The binder covers a mostly polar patch on a PadR family transcriptional regulator from Halobacteria. An exposed loop offers backbone groups and an acidic side chain, with helices and short stretches of strand around it. Two binder helices lie across this surface.

Target sequence: MDDLTGFQRDLLYVIAGADQPSGQTVKAEIESYYRSDINHGRLYPNLDTLVNKGLVDKGQHDRRTNYYEISDDGRRSIDERQQWEQQYV

Starting binder: SDERQAVLADLAQSARRMAERMAAEVRENGPDGNDRARWYYQRFQNQPLRYNRFAETDAEREAMRQLIEELRQQYAEPFRQIEQALAQQ

Modelled complex:
């Protein structure tokens, strides 16, 4: 968690809040929160970083639609972050 | 739009999978001290808030309410068990 940018952390939370969201759904949800458009060139490399760090798993709903899913490490990282945050907020 | 409808469909499927996974956890491992069941339950409870950001018609909002109620009935015993366990913490 401490090695993530704020954007990567926000993406992790969005993915954790759903079960197997598509990249399109993740995009829509983060854009709703930020109230601004997020282009593909920013979104997908940061999603790939979360996959490469083992916090998110990537799969396919079908041949044309990928999905993302929180991993056990991702869930654990969120729980640990929330426990740390509660000492201050 | 087709994009908005795809997001709504994804969030509906997320709600179904969260309820199913919560119920499976409770059936397999019981409700008490079950951190995975608690994780799925809490995220299920938040699904209507996420849907309503993208729902634009009363029919869409009503479909979400009906889905939530249907899932709570489909998994009524696991829901009762986890809610009872969480009320005792």
């Amino acid at each position: 968690m401490d090695d993530l940018t704020g954007f990567q952390r926000d993406l992790l939370y969005v993915i954790a809040g759903a079960d197997q969201p598509s990249g399109q759904t993740v995009k829509a949800e983060i854009e709703s929160y930020y109230r601004s458009d997020i282009n593909h060139g920013r979104l997908y490399p940061n999603l790939d970083t979360l996959v490469n760090k083992g916090l998110v798993d990537k799969g396919q709903h079908d041949r044309r639609t990928n999905y993302y899913e929180i991993s056990d490490d991702g869930r654990r990282s969120i729980d640990e972050r929330q426990q740390w945050e509660q000492q201050y907020v | 739009s087709d994009e908005r409808q795809a997001v709504l469909a994804d969030l509906a499927q997320s709600a179904r999978r969260m309820a199913e996974r919560m119920a499976a956890e409770v059936r397999e491992n019981g409700p008490d001290g079950n951190d995975r069941a608690r994780w799925y339950y809490q995220r299920f409870q938040n699904q209507p808030l996420r849907y309503n950001r993208f729902a634009e018609t009363d029919a869409e909002r009503e479909a979400m309410r009906q889905l939530i109620e249907e899932l709570r009935q489909q998994y009524a015993e696991p829901f009762r068990q986890i809610e009872q366990a969480l009320a005792q913490q």

All structures and binding effects described here are computed, not measured. Each variant is built from, and compared with, the best design so far, called the template. Replacements are always in the binder.

## Phenylalanine in place of Arg17

Arg17, on the first helix, forms a salt bridge with target Asp19 and a hydrogen bond to its backbone. Phenylalanine here is expected to reduce affinity. The ring still rests against Asp19 but can make neither polar contact, a likely cause. Binder Asp10 also loses its bonds to target Ser22.

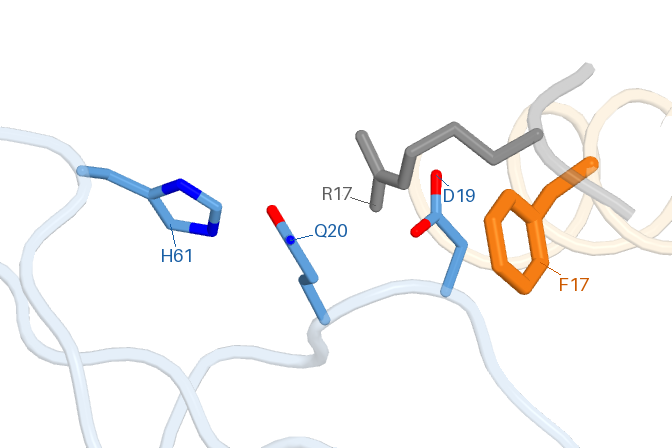
Phenylalanine in place of Arg17 near target Asp19, Gln20 and His61, with the old side chain gray, the new one orange and target residues blue. Dashes in these pictures mark polar contacts in a single prediction; some don't hold up in repeat predictions, and the text doesn't count them.

## Glutamate in place of Arg36

On the second helix, Arg36 pairs with target Asp72 but sits close to the similarly charged target Arg75. The replacement is predicted to stabilize the complex, and this variant becomes the template. Glu36 forms a salt bridge with Arg75, which may be the better charge match in this design.

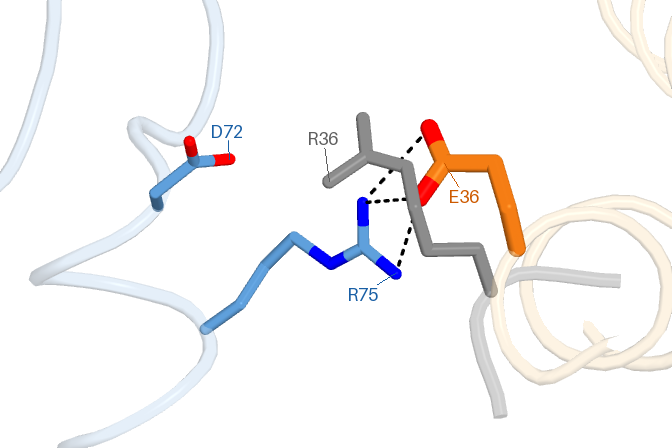
Glutamate in place of Arg36, beside target Asp72 and Arg75.

## Phenylalanine in place of Met18

Met18 lies against Ala18 and Asp19 in the target loop. With phenylalanine, affinity is expected to fall. The ring keeps both contacts and adds target Gly17, so lost contacts are not the explanation. Flexible methionine may simply fit the loop better.

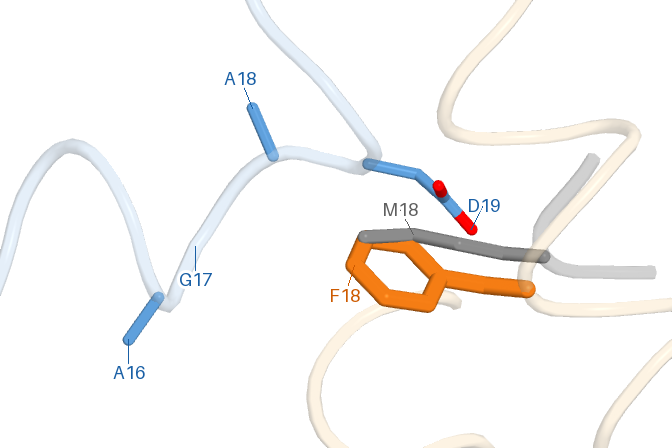
Phenylalanine in place of Met18, with target Ala16 through Asp19.

## Tyrosine in place of Glu36, histidine in place of Phe54

Glu36 pairs with target Arg75, while Phe54 covers target Ala28, Glu29 and Ser32. Together the replacements are expected to enhance affinity, and both enter the template. Tyr36 hydrogen-bonds to target Asp72 and leans on Arg75. His54 gives up Ser32 but gains a hydrogen bond to Glu29. Both rings combine packing with polar bonding, though their separate contributions are unknown.

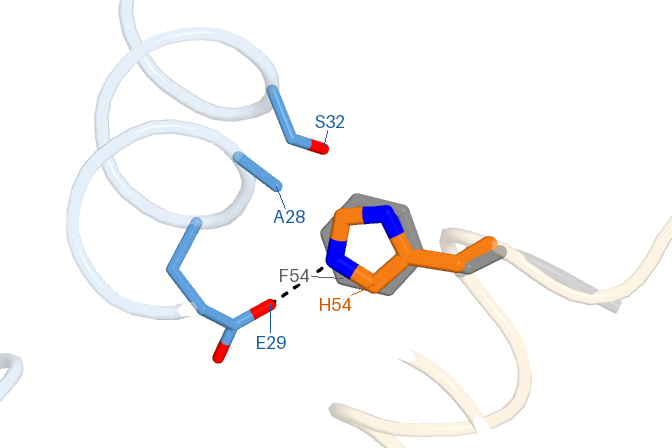
Histidine in place of Phe54, near target Ala28, Glu29 and Ser32.

## Histidine in place of Asp10, glutamate in place of Ser14

Asp10 hydrogen-bonds to target Ser22 and Thr25. Ser14 touches target Ala18 and bonds to the backbone of Asp19. This pair of replacements is predicted to destabilize the complex severely, and no reliable binding arrangement emerges. Larger side chains may crowd the loop, and glutamate could repel Asp19, but neither replacement can be singled out.

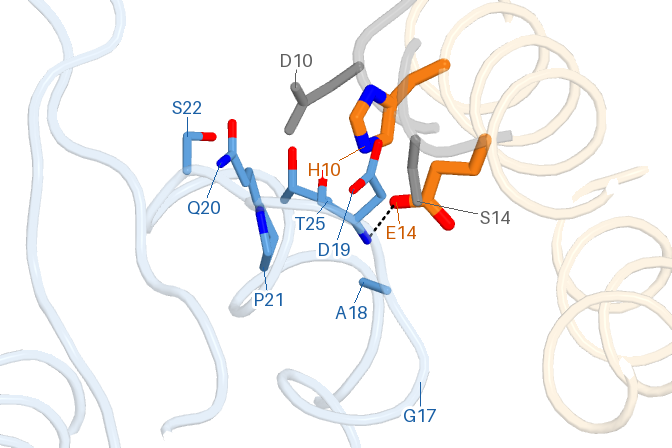
Histidine in place of Asp10 and glutamate in place of Ser14, with target Gly17 through Ser22 and Thr25.

## Histidine in place of Arg50

In the template, Arg50 touches target Gly17 and hydrogen-bonds to its backbone. Histidine is predicted to stabilize the complex and is carried forward. His50 bonds to target Glu29 instead, suggesting that a compact donor suits this acidic neighbor. Meanwhile, binder Arg17 trades its salt bridge with target Asp19 for a hydrogen bond to target Gln20.

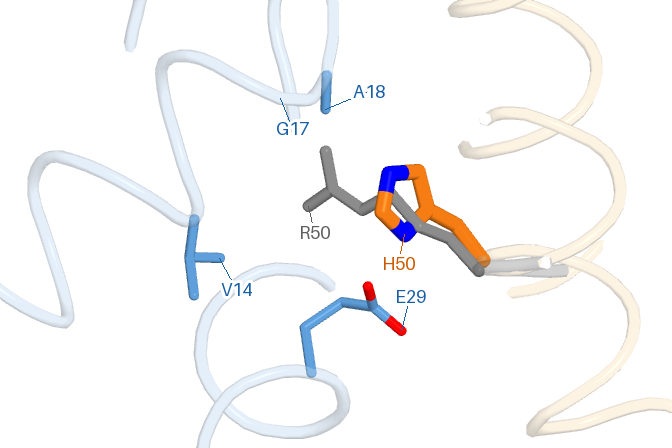
Histidine in place of Arg50, with target Val14, Gly17, Ala18 and Glu29.

## Alanine in place of Arg17

Arg17 now hydrogen-bonds to both Gln20 and the Asp19 backbone of the target. Trimming it to alanine is expected to reduce affinity. The methyl group still touches Asp19, but both bonds disappear, which probably accounts for the loss.

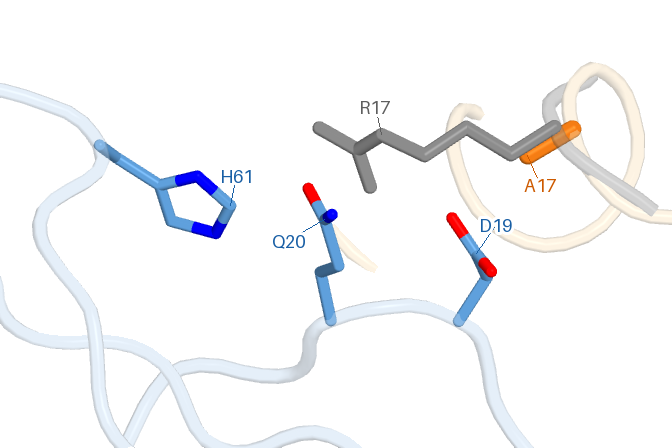
Alanine in place of Arg17, near target Asp19, Gln20 and His61.

## Glutamine in place of Glu3

Glu3 rests against target Gln24 and bonds to it through the binder's backbone. Glutamine leaves predicted affinity about the same, so the template stands. The packing survives without the hydrogen bond, implying that neither the bond nor the charge matters much.

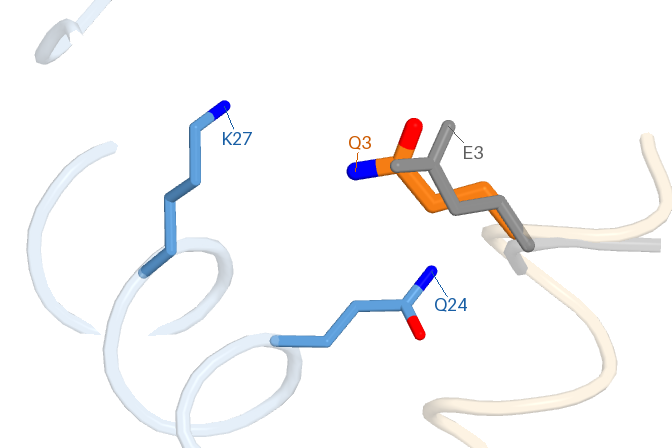
Glutamine in place of Glu3, beside target Gln24 and Lys27.

## Aspartate in place of Glu3

This replacement shortens the side chain touching target Gln24 but keeps its charge. No appreciable change in stability is predicted, and Glu3 stays. Asp3 makes its own hydrogen bond to Gln24, so this edge of the interface seems to accept several polar arrangements.

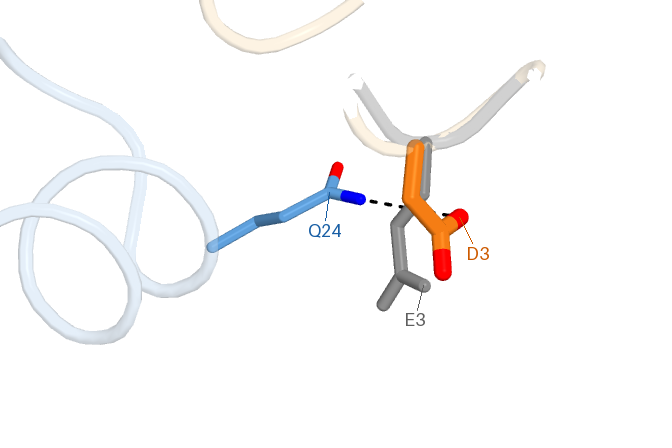
Aspartate in place of Glu3, beside target Gln24.

## Tryptophan in place of His54

His54 touches target Ala28 and bonds to target Glu29. A large drop in affinity is expected with tryptophan. The new ring keeps the bond and reaches target Ser32, but binder Val7 loses target Gln24 and Ala28, touching Thr25 instead. The bulky double ring may push the first helix out of position.

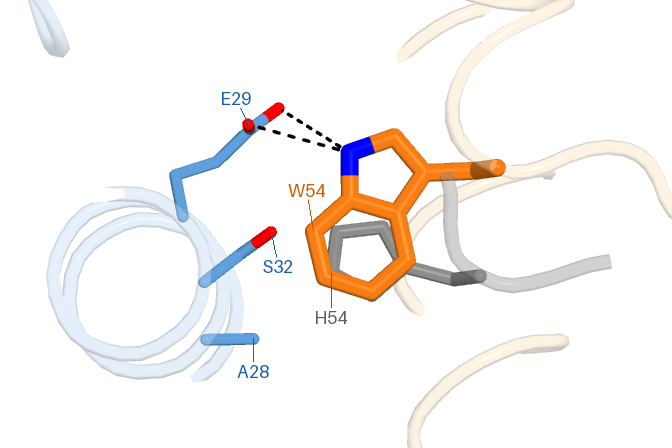
Tryptophan in place of His54, near target Ala28, Glu29 and Ser32.

## Asparagine in place of Ala6, glutamine in place of Arg43

Ala6 only grazes target Gln24, whereas Arg43 hydrogen-bonds to the backbone of target Ala16. The combination is predicted to destabilize the complex. Asn6 gains a bond to Gln24, but Gln43 hardly reaches the target. The lost backbone bond is a plausible cause, though neither replacement is tested alone.

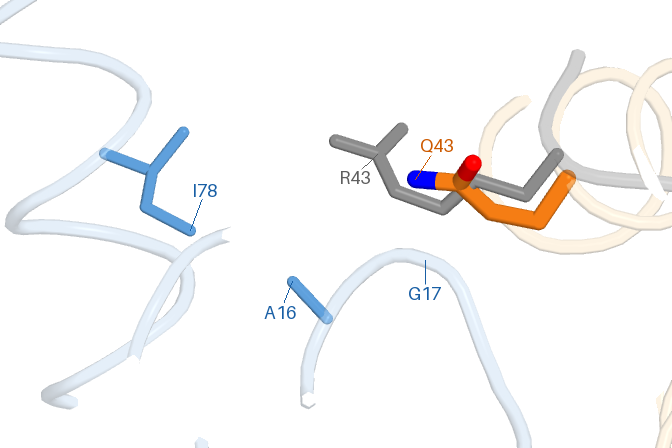
Glutamine in place of Arg43, with target Ala16, Gly17 and Ile78.

## Asparagine in place of Asp10, serine in place of Gln47

Asp10 bonds to target Ser22 and Thr25, and Gln47 to the backbone of target Gly17. Expected affinity is essentially unchanged, and neither replacement is kept. Asn10 preserves the bonds to Thr25 and the Ser22 backbone and touches target Pro21, while Ser47 makes no lasting contact. Shape and hydrogen bonding may matter more than charge at position 10.

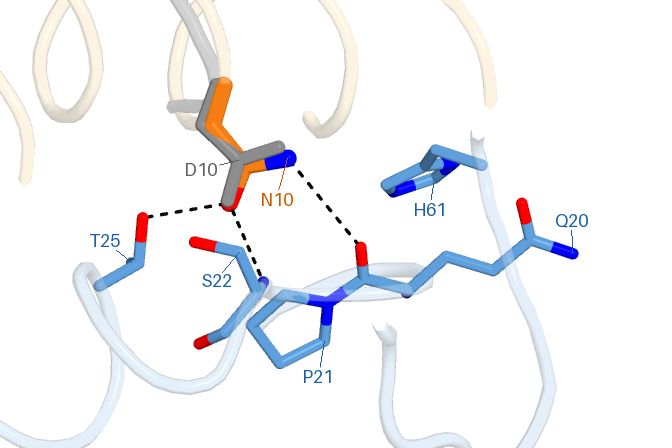
Asparagine in place of Asp10, with target Gln20, Pro21, Ser22, Thr25 and His61.

## Arginine in place of Tyr36

Tyr36 bonds to target Asp72 and lies against target Arg75. Restoring the original arginine has little predicted effect on stability, so tyrosine remains. The salt bridge with Asp72 returns, along with the like charge near Arg75. That repulsion appears tolerable here, so charge alone is an incomplete account of the earlier gain from glutamate.

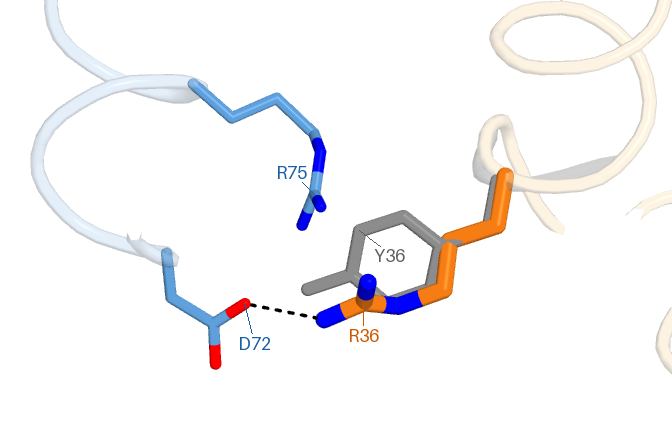
Arginine in place of Tyr36, beside target Asp72 and Arg75.

## Tyrosine in place of Val7

Val7 nestles against Gln24 and Ala28 on a target helix. Tyrosine is expected to reduce affinity sharply, and the binder can no longer be placed with confidence. The ring is probably too large for the space between the helices.

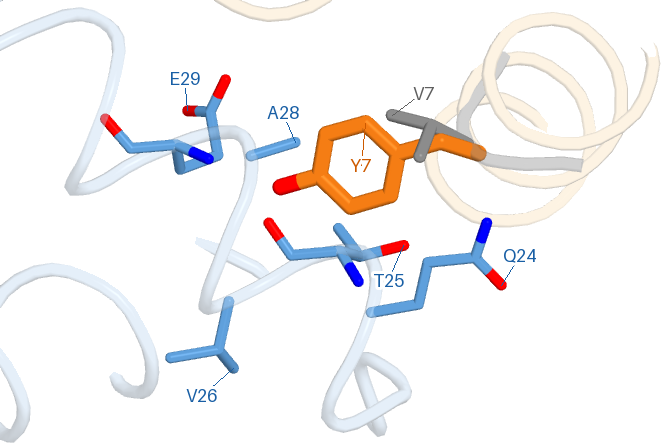
Tyrosine in place of Val7, overlaid on the template's pose, with target Gln24, Thr25, Val26, Ala28 and Glu29.

## Glutamine in place of Arg17

This replacement puts a shorter, neutral side chain where arginine bonds to target Gln20 and the Asp19 backbone. The variant is predicted to destabilize the complex. Gln17 touches Asp19 but makes neither bond, suggesting that polarity is not enough without arginine's reach.

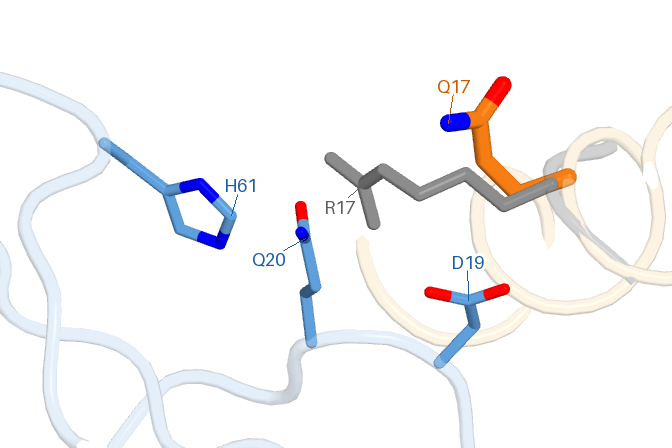
Glutamine in place of Arg17, near target Asp19, Gln20 and His61.

## Asparagine in place of Tyr36, tyrosine in place of His54

Tyr36 contacts target Asp72 and Arg75, and His54 contacts target Ala28 and Glu29. The variant roughly matches the template in expected affinity and is not adopted. Asn36 hydrogen-bonds to Arg75, while Tyr54 bonds to Glu29 and the nearby target backbone. Both may be adequate substitutes, or their effects may cancel.

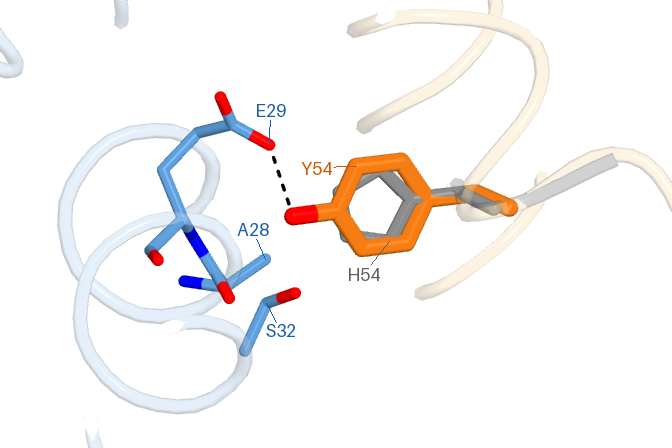
Tyrosine in place of His54, near target Ala28, Glu29 and Ser32.

## Leucine in place of Asp10, aspartate in place of Arg21

Asp10 bonds to target Ser22 and Thr25, while Arg21 forms salt bridges with target Asp19 and Glu69. These replacements are predicted to destabilize the complex greatly, leaving no dependable bound structure. Leucine's side chain cannot hydrogen-bond, and aspartate would face two acidic residues. Either or both could be responsible.

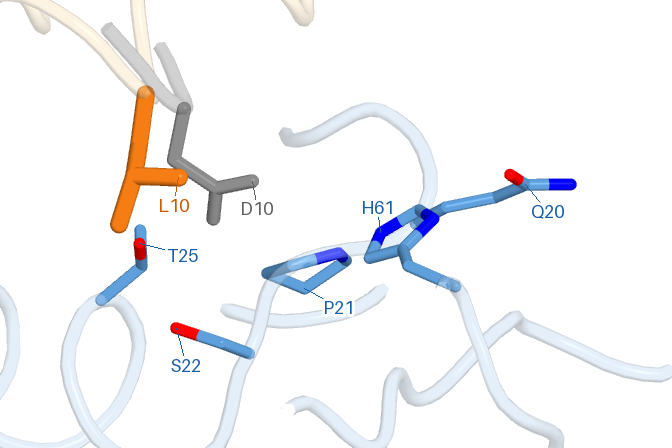
Leucine in place of Asp10, with target Gln20, Pro21, Ser22, Thr25 and His61.

## What the target asks of a binder

The best design has tyrosine in place of Arg36 and histidine in place of both Arg50 and Phe54. It is expected to enhance affinity greatly over the starting binder, and its interface is modelled with confidence.

Final binder: SDERQAVLADLAQSARRMAERMAAEVRENGPDGNDYARWYYQRFQNQPLHYNRHAETDAEREAMRQLIEELRQQYAEPFRQIEQALAQQ

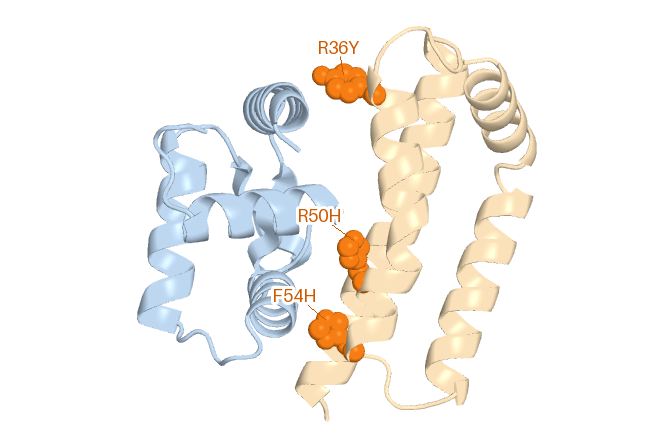
The final complex, with the target pale blue, the binder pale orange and side chains that differ from the start as orange spheres.

On the binder's first helix, the predictions favor arginine at 17 for bonding to the target loop, methionine over phenylalanine at 18, and compact valine at 7. They also support keeping aspartate or asparagine at 10, small Ser14, and Arg21 facing target Asp19 and Glu69, although that evidence comes from paired replacements.

On the second helix, they favor histidine at 50 and a single ring that can hydrogen-bond at 54, both directed at target Glu29. Arg43 seems worth keeping for its bond to the target backbone. Binder positions 3 and 36 accept several polar side chains, and 47 may as well.

The predictions argue against bulky rings at binder position 7, tryptophan at 54, and replacements that strip hydrogen bonds from the target loop. On this surface, well-placed polar groups appear to matter more than added bulk.